User: The target is the solitary outer membrane autotransporter beta-barrel domain-containing protein from Vibrio, possibly just one domain of it.

Target sequence: MENSFAATIVLSDSDVFTVGISDFDPNEFLNTDNENWGTEDSIDNRKKYAVSTLPYTFELSDPDAINQHSVLLRLSGMVTEETLQFAADEPKDDFRQVIVDLYAAYRFRHTFNEHWSFEPGFGVHLLRYENTLDYNSPTGKQVAPYLDNLLFNTTAWANVYEPHFKLKYQAEESWGRWNVSSSWHYFYGYGWGDANQGDIGHPEGWYIANTITGVYDFSQVGRSVQSIYSSLRRVDVGSDIQQPLGTSMYYEASVGWLMTPPFEISFIDNIGIGLSLNYGSAFKGGSIVLFFNQD

Starting minibinder, 82 residues: GRSKSIDKLQAALRGITDKETRRKILKAIFVLAQSDTVSKKIRKQLLEIAKELVEDYKSDLGDDDDDDVIEQLAALIKKSEQ

Computed backbone of the complex, before any changes:
Amino acid sequence: MENSFAATIVLSDSDVFTVGISDFDPNEFLNTDNENWGTEDSIDNRKKYAVSTLPYTFELSDPDAINQHSVLLRLSGMVTEETLQFAADEPKDDFRQVIVDLYAAYRFRHTFNEHWSFEPGFGVHLLRYENTLDYNSPTGKQVAPYLDNLLFNTTAWANVYEPHFKLKYQAEESWGRWNVSSSWHYFYGYGWGDANQGDIGHPEGWYIANTITGVYDFSQVGRSVQSIYSSLRRVDVGSDIQQPLGTSMYYEASVGWLMTPPFEISFIDNIGIGLSLNYGSAFKGGSIVLFFNQD
Amino acid sequence: GRSKSIDKLQAALRGITDKETRRKILKAIFVLAQSDTVSKKIRKQLLEIAKELVEDYKSDLGDDDDDDVIEQLAALIKKSEQ
Repeated sequence: MENSFAATIVLSDSDVFTVGISDFDPNEFLNTDNENWGTEDSIDNRKKYAVSTLPYTFELSDPDAINQHSVLLRLSGMVTEETLQFAADEPKDDFRQVIVDLYAAYRFRHTFNEHWSFEPGFGVHLLRYENTLDYNSPTGKQVAPYLDNLLFNTTAWANVYEPHFKLKYQAEESWGRWNVSSSWHYFYGYGWGDANQGDIGHPEGWYIANTITGVYDFSQVGRSVQSIYSSLRRVDVGSDIQQPLGTSMYYEASVGWLMTPPFEISFIDNIGIGLSLNYGSAFKGGSIVLFFNQD
Repeated sequence: GRSKSIDKLQAALRGITDKETRRKILKAIFVLAQSDTVSKKIRKQLLEIAKELVEDYKSDLGDDDDDDVIEQLAALIKKSEQ
């Protein structure tokens, strides 16, 4: 149970709106059998997942201030689908997990110079877990009276605390802009609820996300600047995150289109749409990304 | 001590005498122990009862049954504890 909450926390880490696409498989897209992209031997038990996120950041300081304060509120939903096979000669049983994550974080950004900034923060998650298992196999049906509301067809909750920080280098160029960042996260919490006879445990983990992002300005029509956004992110993970992911690291890649609005709109500097891929873990899927005021 | 629910599960499974059903049950417990829905404490208890059931089933195998599958599952459970 700790592992389910830990996976949700790391996979929900987004400051942009996302809408998950559960049936998108990077290996089918790239036509490869790479272990970091999944193999046929490891794919048979891979989880289909979709994560949708709704973040909002309240900036509490001047944009030009050396010291900036912000509060992030984020609502996330993660759906995981997989099959369980209790016996090789029996039908697979359908297993579905839904986790909702309400997250609030305070962040403080110190800007050293035109390039470097450091952003410590602290956040709190409130998570609700629910699963369903459809017992289709004879062996599954035989054990069902002992497993219902213990392991399957059950609920749990968790409160999780997340100190974190980010170090960022950013630069503007004639063709656009780019940045490299390293964000470092630790979390620890406690659970409660019906699952596991109330023994939910203490979700605990760490992850380090190293990201390179580029924005290439390829056209301008009036005030509207048209750009290509690209991003590559490597996430290294530990503790309760490793088991559900089946790995100690994974990659996320994003590509999108940004534009400055053709007429001035309050609160909107740019908007865009893109696609993001997660690969190298047991979770296969992707998301549509909606950009608002992307740096 | 173990959870009351785990003890009840083990007691119910000890009543099963059919060999094919025993093999399926051991595999099912091993699959459950690897599930993300299982807490660390409950996972340890599931593996503990699986080990105890394997020992019980090996005792019953002394009646002419050549059941390499139970011994193979016992080896897998022992290996998973590393």

Where does the binder sit?

Expert: All structures and binding outcomes here are computed, not measured. The binder's first two helices lie against a hydrophobic target patch that includes Phe86, Tyr146, Leu147, Leu150, Leu151 and Phe152. The loop after helix 2 hydrogen bonds to the target's Met1 and Asn196. Binder Lys24 pairs with target Asp89 and Glu90, and binder Lys40, in helix 3, with target Asp240.

User: Each trial starts from the best design so far, the parent sequence. Sort K4H+A28L into one of three bins: stronger binder, weaker binder, or no change.

Expert: Stronger binder, by prediction. In helix 2, Ala28 touches target Phe86, while the longer Leu28 also reaches Val143, plausibly filling hydrophobic space. Position 4, in helix 1, only grazes the target as either lysine or histidine. A hydrogen bond to target Gln197 moves from binder Ser3 to the backbone of Ile6. Both changes carry forward, their separate effects unknown.

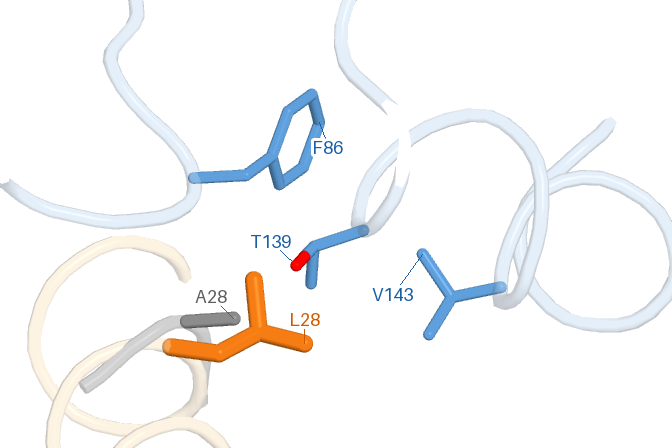
A28L beside target Phe86, Thr139 and Val143, with the old side chain gray, the new one orange and target residues blue. Only one of the repeated predictions is pictured each time, with dashes for its possible hydrogen bonds; the text follows the consensus of the predictions, so the two can differ.

User: Rate A12K+I25M: helps, hurts, or neutral?

Expert: It is predicted to help. Ile25 in helix 2 has no lasting contact, whereas Met25 rests against target Thr139, Gln142 and Val143, probably thanks to its longer, flexible side chain. In helix 1, Lys12 lies against target Tyr146 as alanine does. The gain belongs to the pair, and both join the parent sequence.

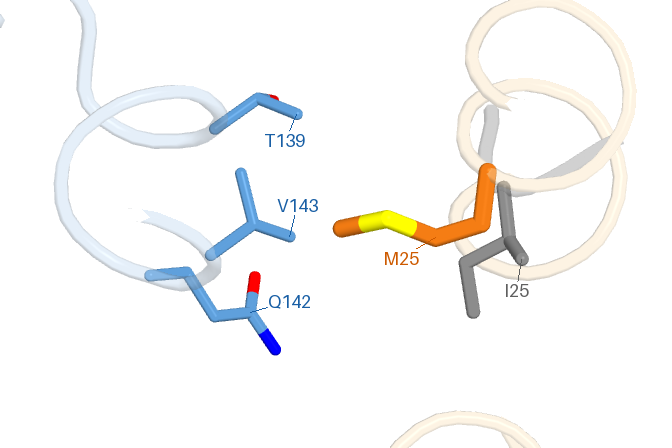
I25M with target Thr139, Gln142 and Val143.

User: How does S5T+K40L fare against the parent sequence?

Expert: Far worse in the prediction, and the variant cannot be placed reliably on the target. In the parent sequence, Ser5 of helix 1 touches target Leu150 and has a backbone hydrogen bond to Gln197. Binder Lys40 contacts target Glu2 and forms a salt bridge with Asp240. Leucine cannot supply that charge, and branched threonine may crowd its spot, so either could be responsible.

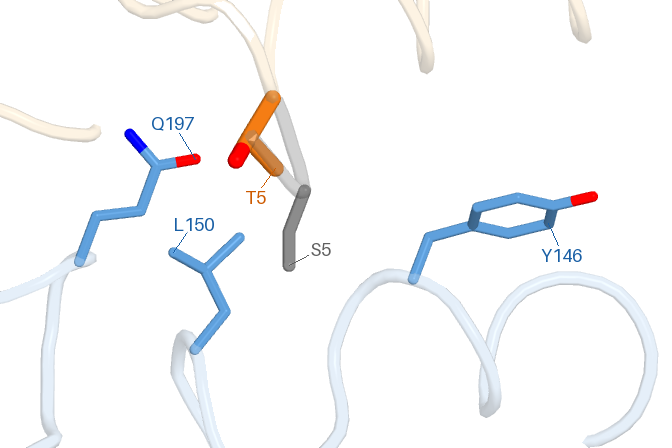
S5T, laid onto the earlier design's pose, near target Tyr146, Leu150 and Gln197.

User: Would I16V+R43Y bind more weakly than the parent sequence, or more strongly?

Expert: More strongly, the prediction says. Loop residue Ile16 brushes target Gln142, and Arg43 in helix 3 brushes target Asn3 and Gln243, but neither replacement holds a contact. Elsewhere, binder Leu32 gains packing against target Phe86, and binder Thr37 against target Phe152. Contacts at the changed positions do not explain the gain. Both changes enter the parent sequence.

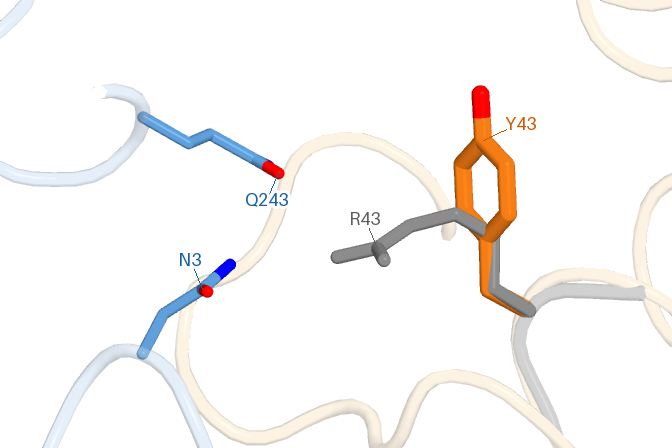
R43Y with target Asn3 and Gln243.

User: Is K24D+K41R predicted to be an improvement on the parent sequence?

Expert: No, a large step backward. Lys24 in helix 2 rests on target Ala87 and pairs with Asp89 and Glu90. Aspartate loses all of this and just skims Phe86, likely repelled by the acidic loop. Binder Met25 loses its packing too. In helix 3, Arg41 keeps lysine's salt bridge to target Asp199, though that does not prove it harmless.

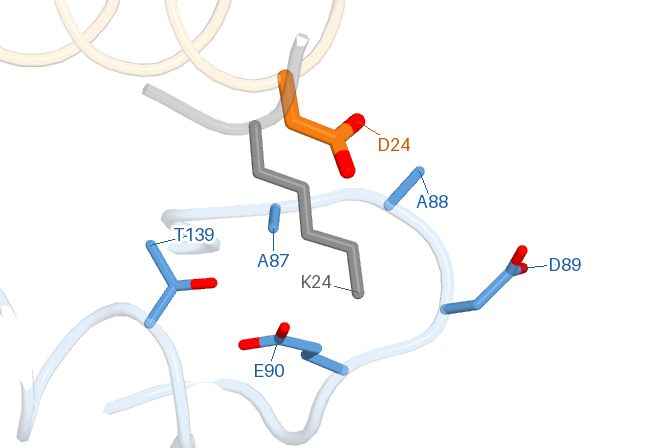
K24D with target Ala87, Asp89 and Glu90.

User: I'm thinking about I6Q+K41R. Worth it?

Expert: Probably not; binding is predicted to fall sharply, with no dependable bound arrangement. Ile6 in helix 1 ordinarily lies against target Gln197 and hydrogen bonds to it through the backbone, and polar glutamine may sit there less well. However, K41R, at the contact with target Asp199, appears in both this loss and the previous one, so it remains a suspect.

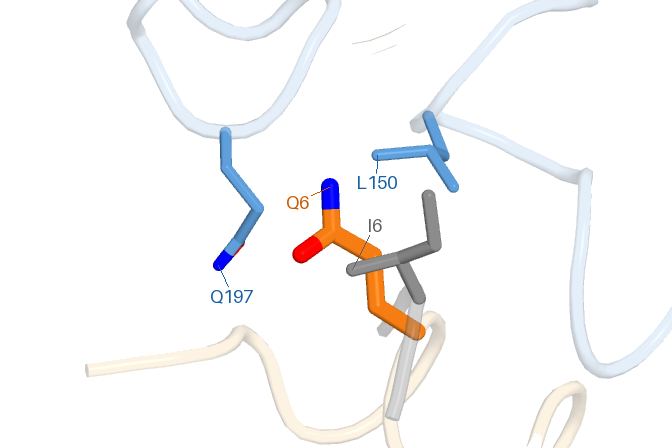
I6Q with target Leu150 and Gln197.

User: Which bin for T21L+T37S: stronger, weaker, or no change?

Expert: A much weaker binder, as modelled. Loop residue Thr37 nestles among target Phe95, Leu151 and Phe152 and hydrogen bonds to Asn131. Serine keeps the links to target Leu151 and Asn196 but loses both rings and Asn131, suggesting that threonine's methyl group seats the loop. In helix 2, Leu21 gives up threonine's faint touch on target Gln142, and binder Lys24 loses its bridge to target Asp89.

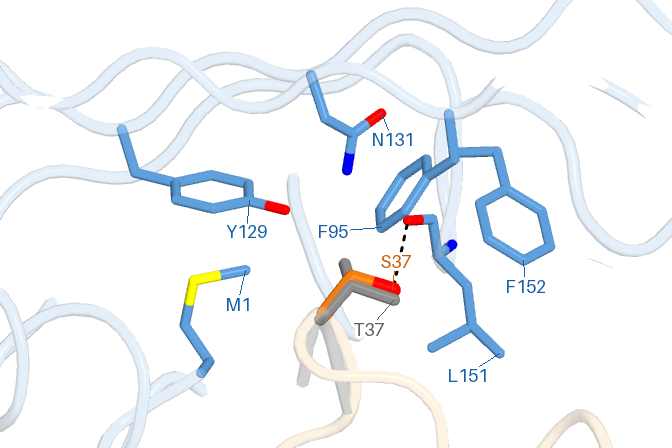
T37S with target Phe95, Asn131, Leu151 and Phe152.

User: Does R2E+S39H help, hurt, or make no difference?

Expert: It hurts predicted binding badly, leaving no trustworthy placement. Loop residue Ser39 fits against target Asn196 and Ile200 and hydrogen bonds to the backbone of Asp199, where a histidine ring may be too bulky. Near the binder's start, Arg2 grazes target Asp194, which could repel glutamate. The trial cannot separate these possibilities.

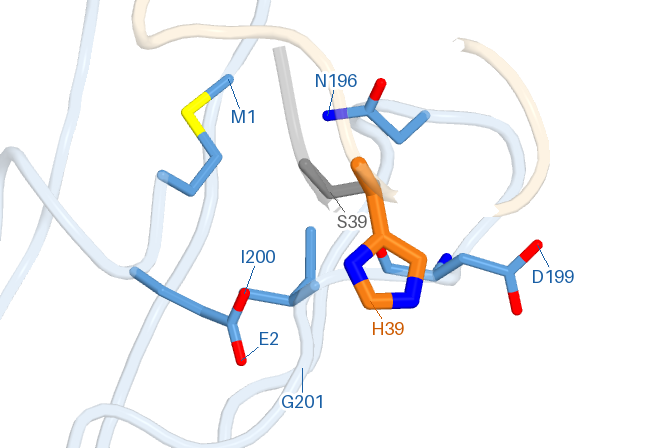
S39H with target Asn196, Asp199 and Ile200.

User: Briefly, how does R2N+K12R compare with the parent sequence?

Expert: It is predicted to fare worse. Asn2 trades arginine's glancing contacts for a hydrogen bond to the backbone of target Asp148, and Arg12 stays on target Tyr146 like lysine. Neither explains the decline directly. Binder Leu9 loses target Val143, however, and binder Met25 loses target Thr139 and Gln142, so the helices may sit less snugly.

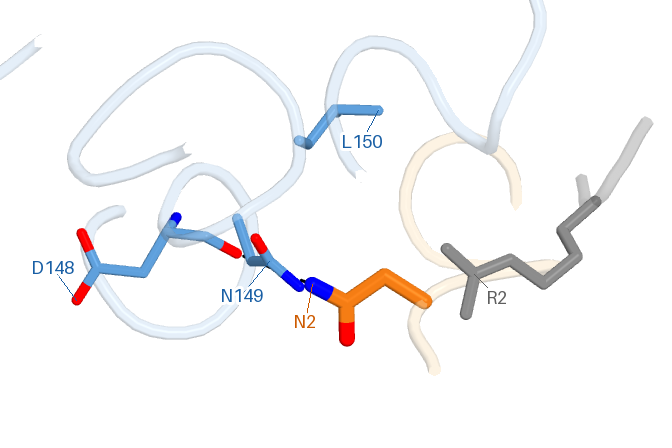
R2N, with the old binder laid onto the new pose, near target Asp148, Asn149 and Leu150.

User: Would L9I+Q34N make binding weaker or stronger?

Expert: Much weaker, according to the prediction. Leu9 in helix 1 spans target Val143 and Tyr146, while isoleucine, branching closer to the backbone, keeps only Tyr146. Binder Ser5 and Ile6 also let go of target Leu150 and Gln197, respectively, hinting at a shifted helix, although binder Lys12 gains a hydrogen bond to Tyr146. In helix 2, Asn34 loses glutamine's light touch on target Gln243.

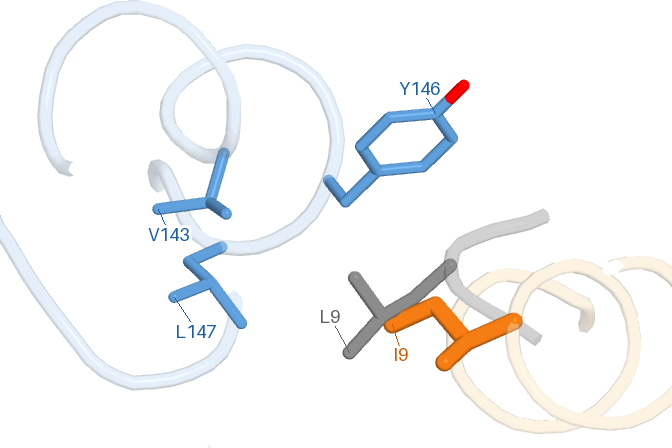
L9I with target Val143, Tyr146 and Leu147.

User: Is K27I+L32F expected to improve on the parent sequence?

Expert: No, it is a large predicted setback. Both positions are in helix 2. Lys27 lies along target Phe86, whereas isoleucine only grazes target Ile43. Leu32 fits among target Phe86, Leu147, Leu151 and Phe152; phenylalanine keeps the last two and reaches Leu84 but loses the first two. Shape seems to matter here beyond hydrophobicity.

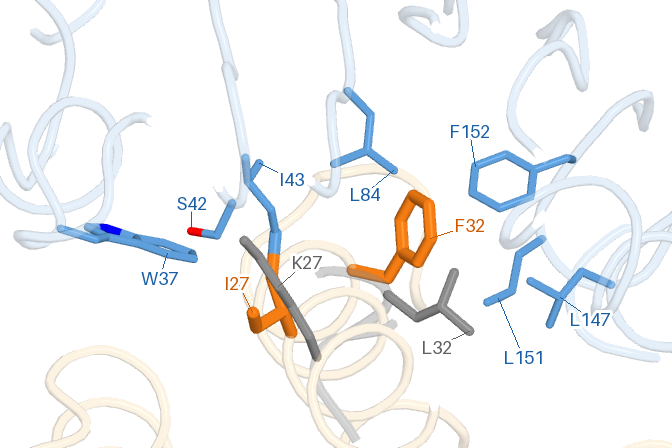
L32F and K27I with target Ile43, Leu84, Leu147, Leu151 and Phe152.

User: What about D36P+T37S? Worth it?

Expert: Probably not; binding is predicted to fall. In the loop, Pro36 keeps aspartate's backbone hydrogen bonds to target Met1 and Ser4. It gives up a salt bridge with target Lys47, but removes a like charge near Glu82 and packs against Glu82, Phe95 and Gln97. Ser37 again loses target Phe95, Asn131 and Phe152. The drop is milder than with T21L+T37S, but proline's own effect is not isolated.

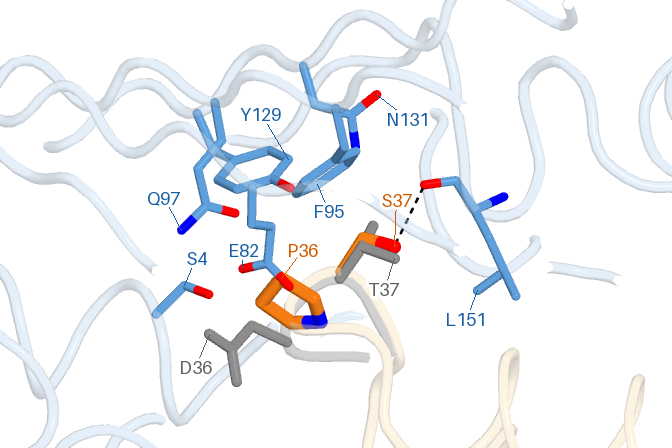
T37S and D36P with target Ser4, Glu82, Phe95, Gln97 and Asn131.

User: Sort K12G+K24R: stronger binder, weaker binder, or no change.

Expert: A far weaker binder, as computed. Gly12 has no side chain to replace lysine on target Tyr146 and may loosen helix 1. Arg24 stays positive yet loses the salt bridges to target Asp89 and Glu90, suggesting that charge alone is insufficient there. Binder Leu9 and Met25 also lose some packing.

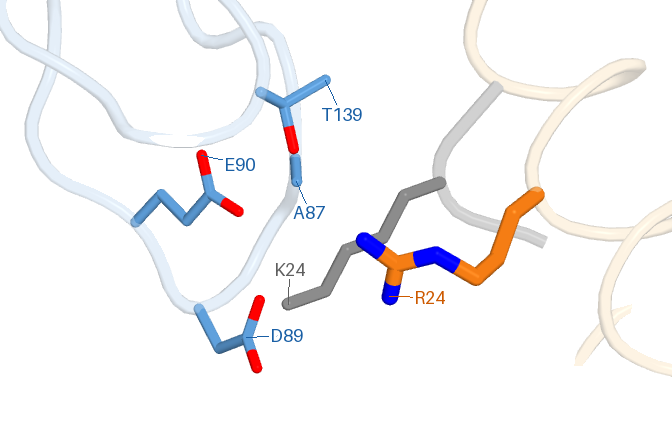
K24R with target Ala87, Asp89, Glu90 and Thr139.

User: Rate M25W+V38I: helps, hurts, or neutral?

Expert: It hurts predicted binding greatly. Trp25 keeps target Val143 but loses methionine's contacts with Thr139 and Gln142, perhaps because a rigid ring cannot follow that surface. In the loop, Ile38 retains valine's backbone bond to target Met1 and its packing against Leu151. Elsewhere, binder Lys24 parts from target Ala87 and Asp89.

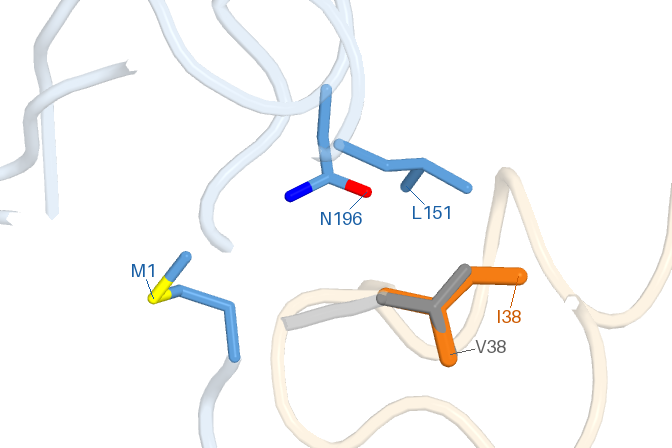
V38I with target Met1, Leu151 and Asn196.

User: How does V31T+K40Q fare next to the parent sequence?

Expert: Far worse, by prediction. Val31 in helix 2 covers target Leu84 and Phe86, while the more polar threonine keeps only Phe86. Gln40 loses lysine's hold on target Glu2 and Asp240. As with K40L, the missing positive charge is a plausible cause, though neither change is tested alone.

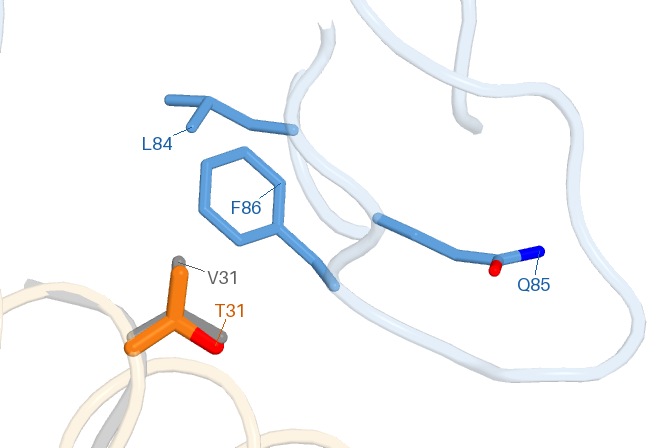
V31T with target Leu84, Gln85 and Phe86.

User: Is G1A+L9N worth making?

Expert: Probably not; a steep fall in binding is predicted, and no reliable complex emerges. Gly1, at the binder's tip, has no stable contact to lose. Asparagine at position 9 is more polar than leucine and probably suits target Val143 and Tyr146 poorly, though that remains an inference.

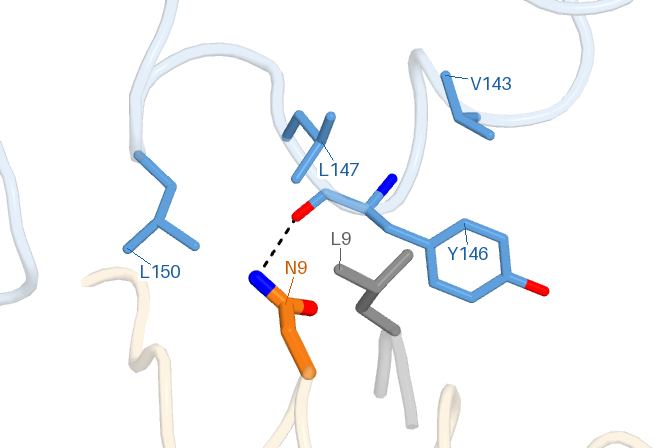
L9N with target Val143, Tyr146, Leu147 and Leu150.

User: Which design comes out best overall?

Expert: The one carrying K4H+A28L, A12K+I25M and I16V+R43Y. It is predicted to bind far better than the start, with a confidently modelled interface.

Final sequence: GRSHSIDKLQAKLRGVTDKETRRKMLKLIFVLAQSDTVSKKIYKQLLEIAKELVEDYKSDLGDDDDDDVIEQLAALIKKSEQ

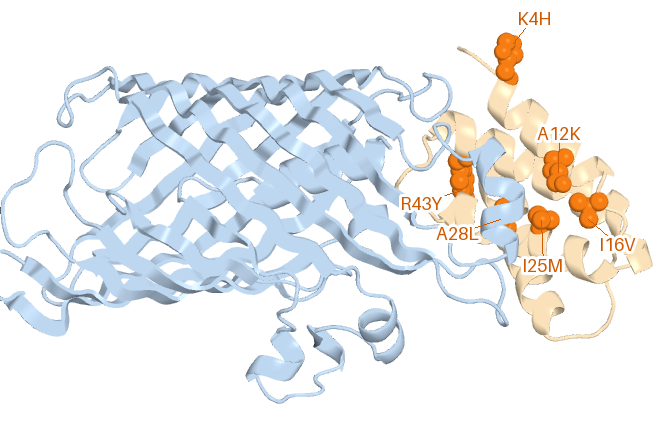
The whole final complex, with the target pale blue, the binder pale orange and side chains that differ from the start as orange spheres.

User: What does this target want from a binder?

Expert: Since the changes come in pairs, preferences at single positions are inferred. The predictions favor medium-sized, nonaromatic hydrophobic side chains on the helices: binder Leu9 on target Val143 and Tyr146, binder Met25 along target Thr139, Gln142 and Val143, and binder Leu28, Val31 and Leu32 around target Phe86. In helix 1, they favor keeping Ser5 and Ile6 by target Gln197, and Lys12 on target Tyr146.

In the binder's loop, they favor Thr37, which combines hydrogen bonding with packing against target Phe95 and Phe152, a small Ser39 beside target Asn196, and backbone bonds from positions 36 and 38 to target Met1. They also favor binder lysines facing the target's acids: Lys24 at Asp89 and Glu90, Lys40 at Asp240, and Lys41 at Asp199.

The predictions argue against removing those charges, putting rings at binder positions 25, 32 or 39, or making positions 6, 9 or 31 polar. Even conservative swaps at the interface, such as L9I, K24R and T37S, accompany predicted losses, so a side chain appears to need a matching shape as well as suitable chemistry.